Interviewer: What surface does this 73-residue minibinder cover? The target is a DUF2922 domain-containing protein from Clostridium gasigenes.

Target sequence: MVERVLNMKFNDAAEGKFTFAIKDVKPEIKDEDIATAMESIITKDIFLSKGGKLRTKAEAKIVTKETTDVAL

Starting binder: GRFENGRYYVFDEKRGRYRPVPDSPAMRALRYLAKQAKGEVRPRVASDEDRRELLEDLLEISDDPELRRLAEQ

Designer: It covers target strands carrying F18, F20 and I22, a helix bearing S40 and K44, and loops around K26 and from D45 to K50. Every structure and outcome here is computed, and none comes from a measurement.

Interviewer: What happens with the binder replacements M27K, L30M, D50E and D64N?

Designer: M27 has no steady contact, L30 rests on target I46 and F47, D50 grazes target K44 and I46, and D64 meets target K23 near D24. Predicted binding is stronger, so this mutant becomes the parent, the design that further replacements build on. M30 keeps both hydrophobic partners, while N64 only brushes the target. Relief of repulsion from target D24 might contribute, but no replacement is isolated.

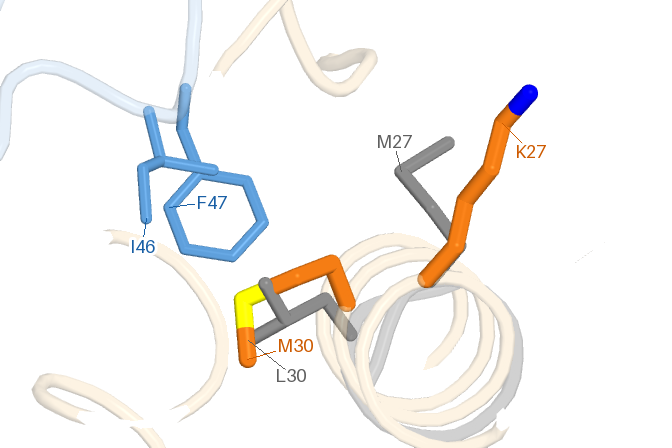
L30M and M27K are shown with target I46 and F47, with old side chains gray, new ones orange and target residues blue. The close-ups each come from a single predicted structure, whose polar contacts are dashed; the text follows the consensus of the predictions, so the two can differ.

Interviewer: How about A37H, R42F, A46R and D57L?

Designer: Binder A37 lies against target F18 and F20, R42 pairs backbones with target L48, A46 skims target I46, and D57 hydrogen-bonds to target S40. Predicted binding is essentially unchanged, and the parent stays. H37 adds a hydrogen bond to target A21 and R46 a salt bridge to target D45, but L57 cannot keep the serine bond. Gains and losses may cancel.

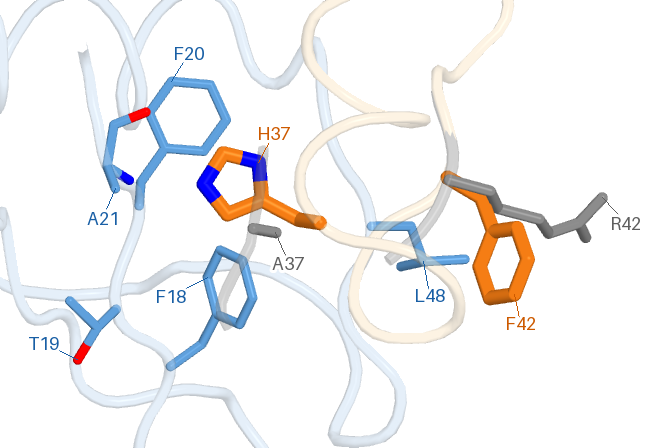
A37H and R42F appear with target F18, F20, A21 and L48.

Interviewer: And L33E, A34I, L54K and L59R?

Designer: L33 and A34 touch target F47, L54 nestles among target S40, I41, I46 and F47, and L59's backbone bonds to target K26. This mutant's predicted binding is far weaker, with no reliable placement on the target. Putting charges at 33 and 54 probably costs most, since hydrophobic neighbors cannot replace the water those charges shed.

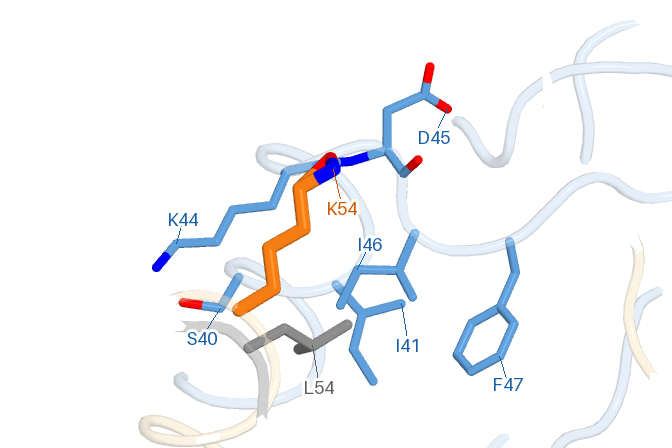
L54K is shown among target S40, I41, I46 and F47.

Interviewer: What do R44F, E53Y and S62V do?

Designer: R44 forms a salt bridge with target D45 and a backbone bond with target I46. E53 pairs with target K44, and S62 bonds to the target backbone at K23 and D24. Predicted binding weakens. F44 loses steady contact, Y53 only grazes the lysine, and V62 trades hydrogen bonds for packing. These sites seem to prefer polar partners.

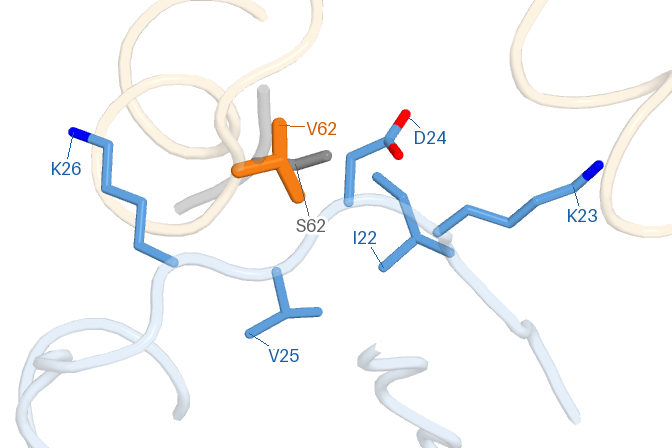
S62V sits beside target I22 through K26.

Interviewer: What about R44L, E53F and D57E?

Designer: R44 and E53 hold those same salt bridges, and D57 bonds to target S40. The result is weaker predicted binding. L44 keeps its backbone bond, F53 lies against target K44, and E57 still reaches the serine. Both salt bridges are gone, however, suggesting that nonpolar contact does not make up for charge pairing here.

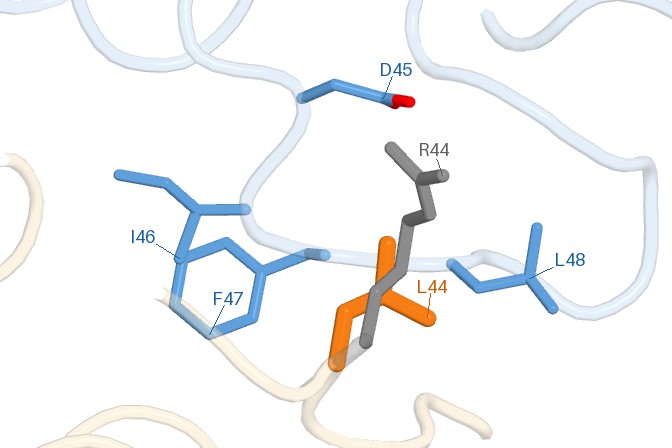
R44L is drawn with target D45 through L48.

Interviewer: Suppose the replacements are A46I, D57H and S62E.

Designer: A46 just reaches target I46, while D57 and S62 bond to target S40 and the target backbone, respectively. Predicted binding is much weaker, and no trustworthy arrangement emerges. Glutamate may be a poor substitute at 62 because it is longer, lacks serine's hydroxyl and brings negative charge near target D24.

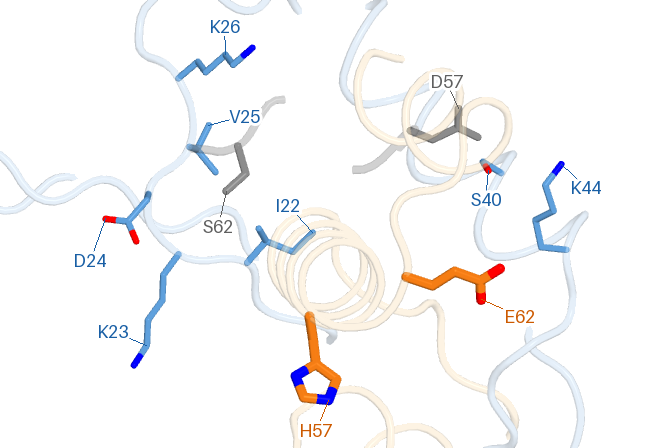
S62E and D57H are overlaid on the parent's pose, with target K23, D24, S40 and K44.

Interviewer: How do M30I, Q36H, E40K and V41A fare?

Designer: M30 covers target I46 and F47, Q36 and E40 make only glancing contacts, and V41 fits against target F18, F47 and L48. Binding is predicted to be weaker. I30 keeps its partners, but A41 retains only target F18. Alanine probably leaves that hydrophobic space underfilled.

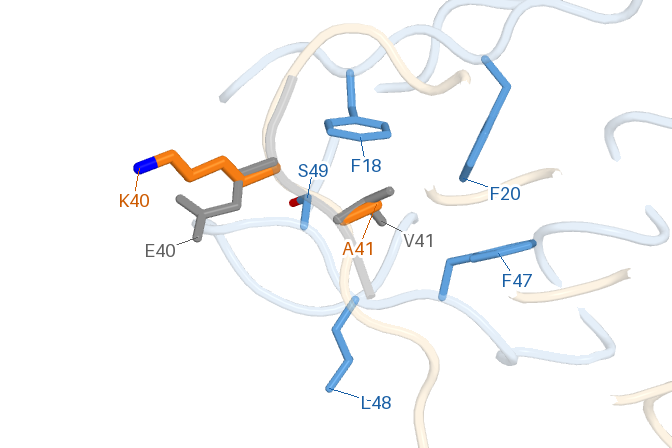
V41A and E40K appear with target F18, F47 and L48.

Interviewer: And M30V, Q36K and S62A?

Designer: M30 sits on target I46 and F47, Q36 brushes target A21 and K23, and S62 bonds to the target backbone. Predicted binding comes out weaker. V30 keeps both partners, K36 has no steady contact, and A62 loses the hydrogen bonds. The missing hydroxyl is a plausible cause, as it is with valine and glutamate there.

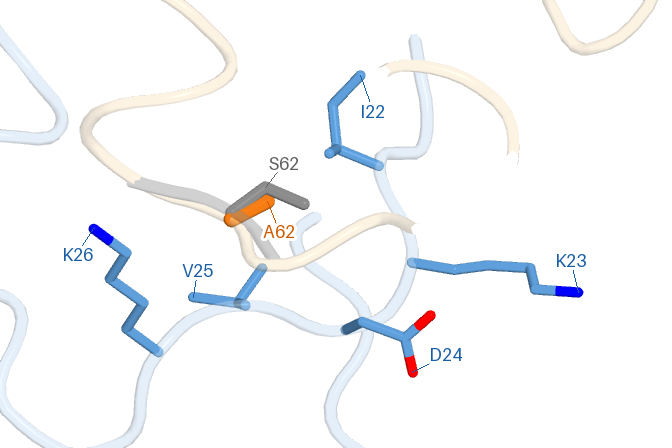
S62A is shown along target I22 through K26.

Interviewer: What comes of L33V, A34L, K38L and E50Q?

Designer: L33 and A34 meet target F47, K38 pairs backbones with target T19, and E50 skims target K44 and I46. Predicted binding becomes far weaker. Yet those contacts survive, and V33 even adds target F20, so the contacts do not explain the result.

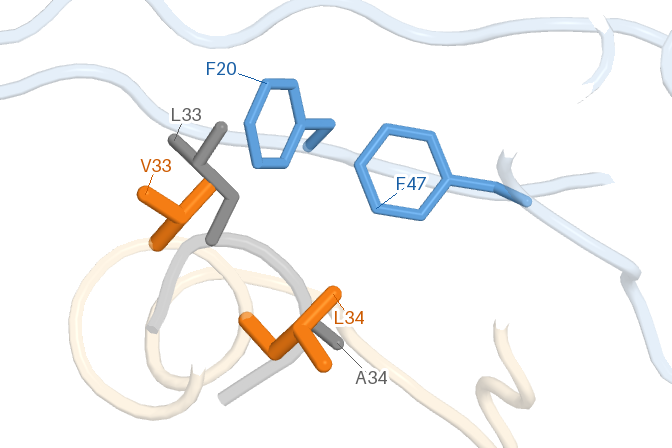
L33V and A34L are drawn with target F20 and F47.

Interviewer: What about P43L, E50D and N64D?

Designer: All three make light contact: P43 with target I46 and F47, E50 with target K44 and I46, and N64 with target K23 and D24. Predicted binding is far stronger, and this mutant becomes the parent. L43 now presses on target F47, D50 on target K44, and D64 on target K23, while the unchanged R51 gains target I46.

Leucine against an aromatic ring is an appealing explanation, though it arrives together with two returns to the starting sequence. D64 is again near target D24, so that repulsion appears tolerable.

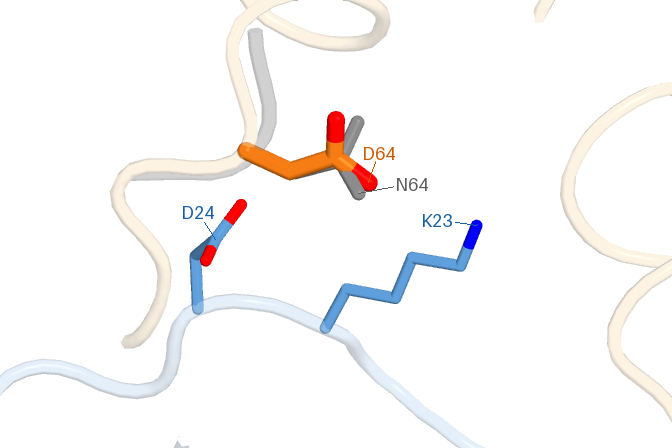
N64D is shown beside target K23 and D24.

Interviewer: From that parent, what do L33R, A34L, R42E and L54Q give?

Designer: L33 touches target F47, A34 grazes target F20 and F47, R42 bonds to target L48, and L54 contacts target S40, I41 and I46. They give much weaker predicted binding, without a dependable pose. Polar side chains again land at 33 and 54, likely spoiling the hydrophobic center of the interface.

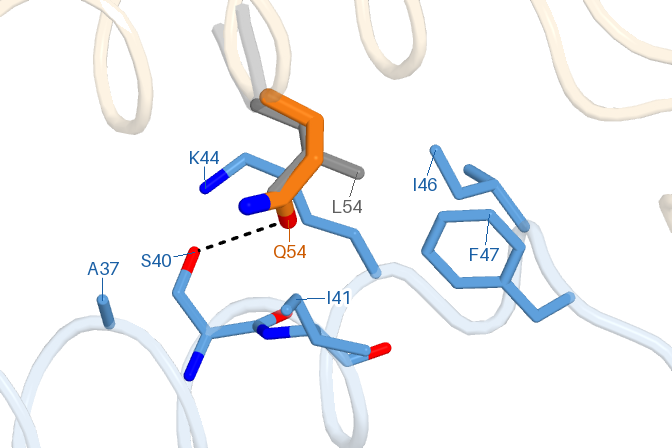
L54Q appears among target S40, I41, I46 and F47.

Interviewer: How about A37H, R42M, L43V and I61W?

Designer: Binder A37 covers target F18 and F20, R42 pairs with the backbone of target L48, and L43 meets target F47. I61 rests on target I29, D33 and A37. Predicted binding is sharply weaker. W61 reaches farther, to target L6 and I34, while the backbone bonds to target T19 and L48 disappear. The larger side chains may shift the binder's loop out of alignment.

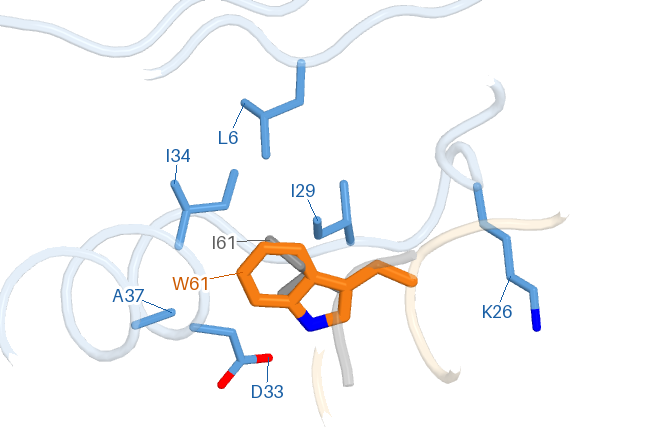
I61W is drawn with target L6, I29, D33, I34 and A37.

Interviewer: And R2K, M30E and R51G?

Designer: R2 has no steady contact, M30 lies on target I46 and F47, and R51 also leans on that isoleucine. Here predicted binding is far weaker. None of the new residues holds a contact, and R44 loses its salt bridge to target D45. A charge at 30 and no side chain at 51 probably leave this hydrophobic patch poorly covered.

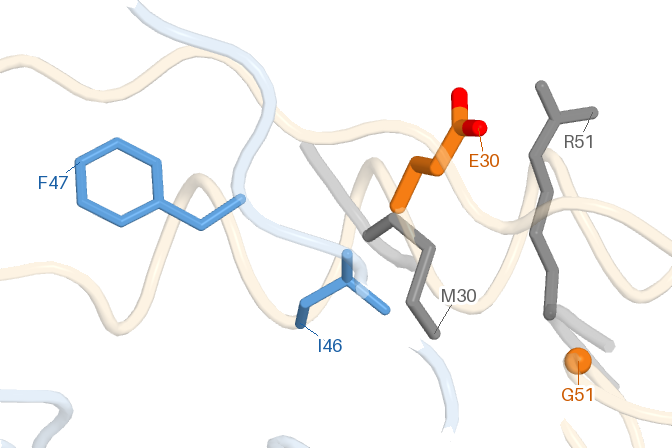
M30E and R51G are shown with target I46 and F47.

Interviewer: What follows from K38M, R44L and D64S?

Designer: K38 hydrogen-bonds to target N7 and T19, R44 pairs with target D45, and D64 touches target K23. Predicted binding weakens greatly. M38 now sits on target F20, I46 and F47, L44 moves to target T36 and A37, and S64 loses contact. Such different partners suggest that the binder settles in another position once its polar anchors go.

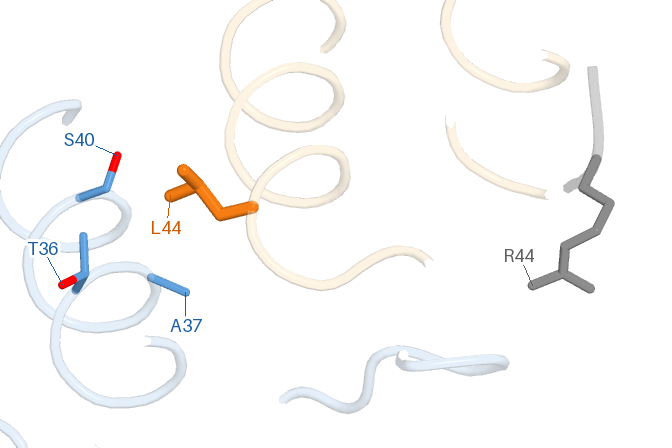
R44L appears with target T36, A37 and S40, with the parent overlaid on the mutant's pose.

Interviewer: Take A34I, V41L and I61W.

Designer: A34 brushes target F20 and F47, V41 contacts target F18 and F47, and I61 meets target I29, D33 and A37. Binding is predicted to be much weaker. L41 and W61 find additional partners, but L33 loses target F47 and binder A37 loses target F20. Extra bulk seems to displace existing packing, so more contact need not mean a better fit.

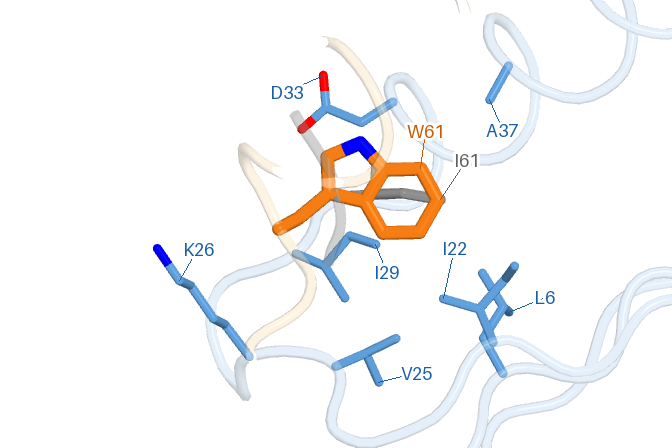
I61W is shown among target L6, I22, V25, I29 and A37.

Interviewer: What about R2K, M30V, A34V and R51F?

Designer: R2 lacks a steady partner, M30 spans target I46 and F47, A34 skims target F20 and F47, and R51 touches target I46. Far weaker binding is predicted. V30 keeps only target F47, V34 meets that ring as L33 loses it, and F51 retains its partner. Every mutant enlarging position 34 has fared poorly, which hints at crowding, though other replacements always come along.

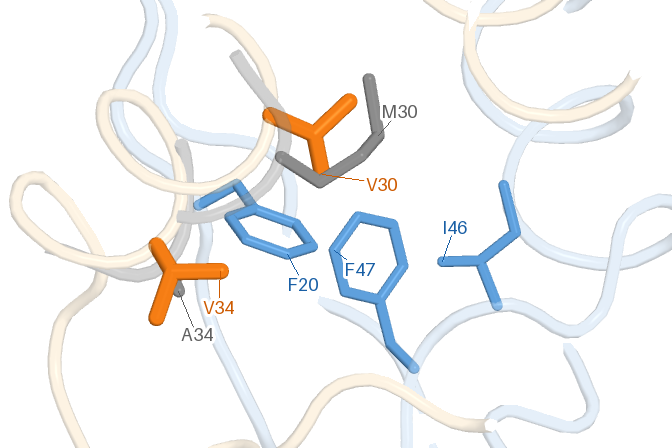
M30V and A34V are drawn with target F20, I46 and F47.

Interviewer: How do M30Y, Q36W, E40V and V41L turn out?

Designer: M30 covers target I46 and F47, Q36 touches target A21, E40 makes glancing contacts, and V41 meets target F18 and F47. Predicted binding is weaker by a wide margin. W36 gains packing and a backbone bond, but Y30 loses target F47 and L41 leaves both its rings for target L48 and K50. The larger residues apparently fit the aromatic patch less well.

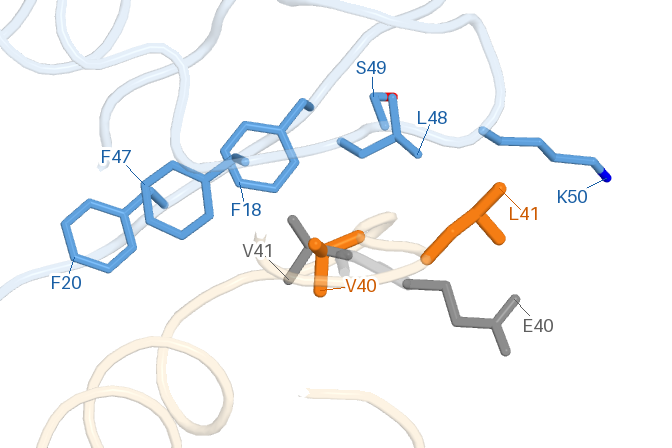
V41L and E40V appear with target F18, F47, L48 and K50.

Interviewer: And R42K, L43I, D50G and E53D?

Designer: R42 bonds to target L48, L43 rests on target F47, and D50 and E53 both contact target K44. Predicted binding is much weaker. K42 and I43 keep their partners, but G50 scarcely reaches the target and D53 loses the salt bridge. Aspartate may be too short to pair with the lysine, and glycine may loosen the binder's second helix.

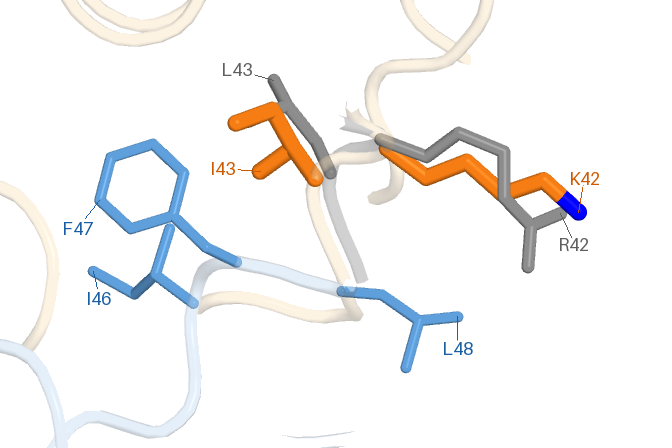
R42K and L43I are shown with target I46, F47 and L48.

Interviewer: What happens with L33F, R42N and A46P?

Designer: L33 contacts target F47, R42 pairs backbones with target L48, and A46 grazes target I46. Predicted binding is weaker. N42 keeps the backbone bond and P46 settles against the isoleucine. F33 spreads over target F20, I46 and F47 while M30 loses both its partners, so the new ring may simply crowd out its neighbor.

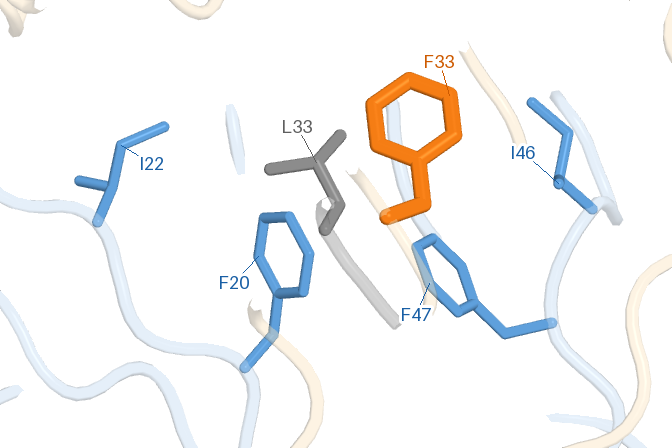
L33F is drawn with target F20, I22, I46 and F47.

Interviewer: Which design comes out best overall?

Designer: The parent carrying M27K, L30M and P43L, with D50 and D64 restored. Its predicted binding is far stronger than the starting design's, and its interface is modelled with confidence.

Final binder: GRFENGRYYVFDEKRGRYRPVPDSPAKRAMRYLAKQAKGEVRLRVASDEDRRELLEDLLEISDDPELRRLAEQ

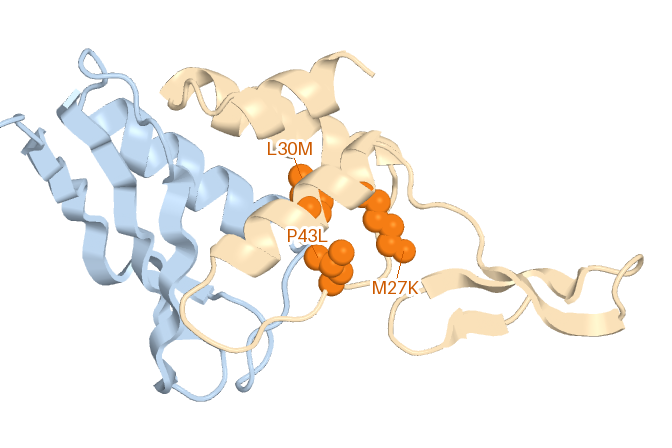
The final complex shows the target in pale blue and the binder in pale orange, with side chains changed from the start as orange spheres.

Interviewer: So what does this target want from a binder?

Designer: The predictions favor closely fitted hydrophobic side chains over target F18, F20, I46 and F47, supplied by binder M30, L33, A37, V41, L43 and L54. They also favor keeping position 34 small and isoleucine at 61.

Around that center, they favor polar anchors: R44 for target D45, E53 for target K44, and the S62 hydroxyl for the backbone of target K23. Backbone hydrogen bonds from binder positions 38, 42, 44, 61 and 63 appear to keep the chains aligned.

They argue against charged or polar residues at 30, 33 and 54, extra bulk at 34, 41 and 61, alanine at 41, and trading salt bridges for nonpolar contact. Because the replacements come in groups, each of these preferences remains an inference.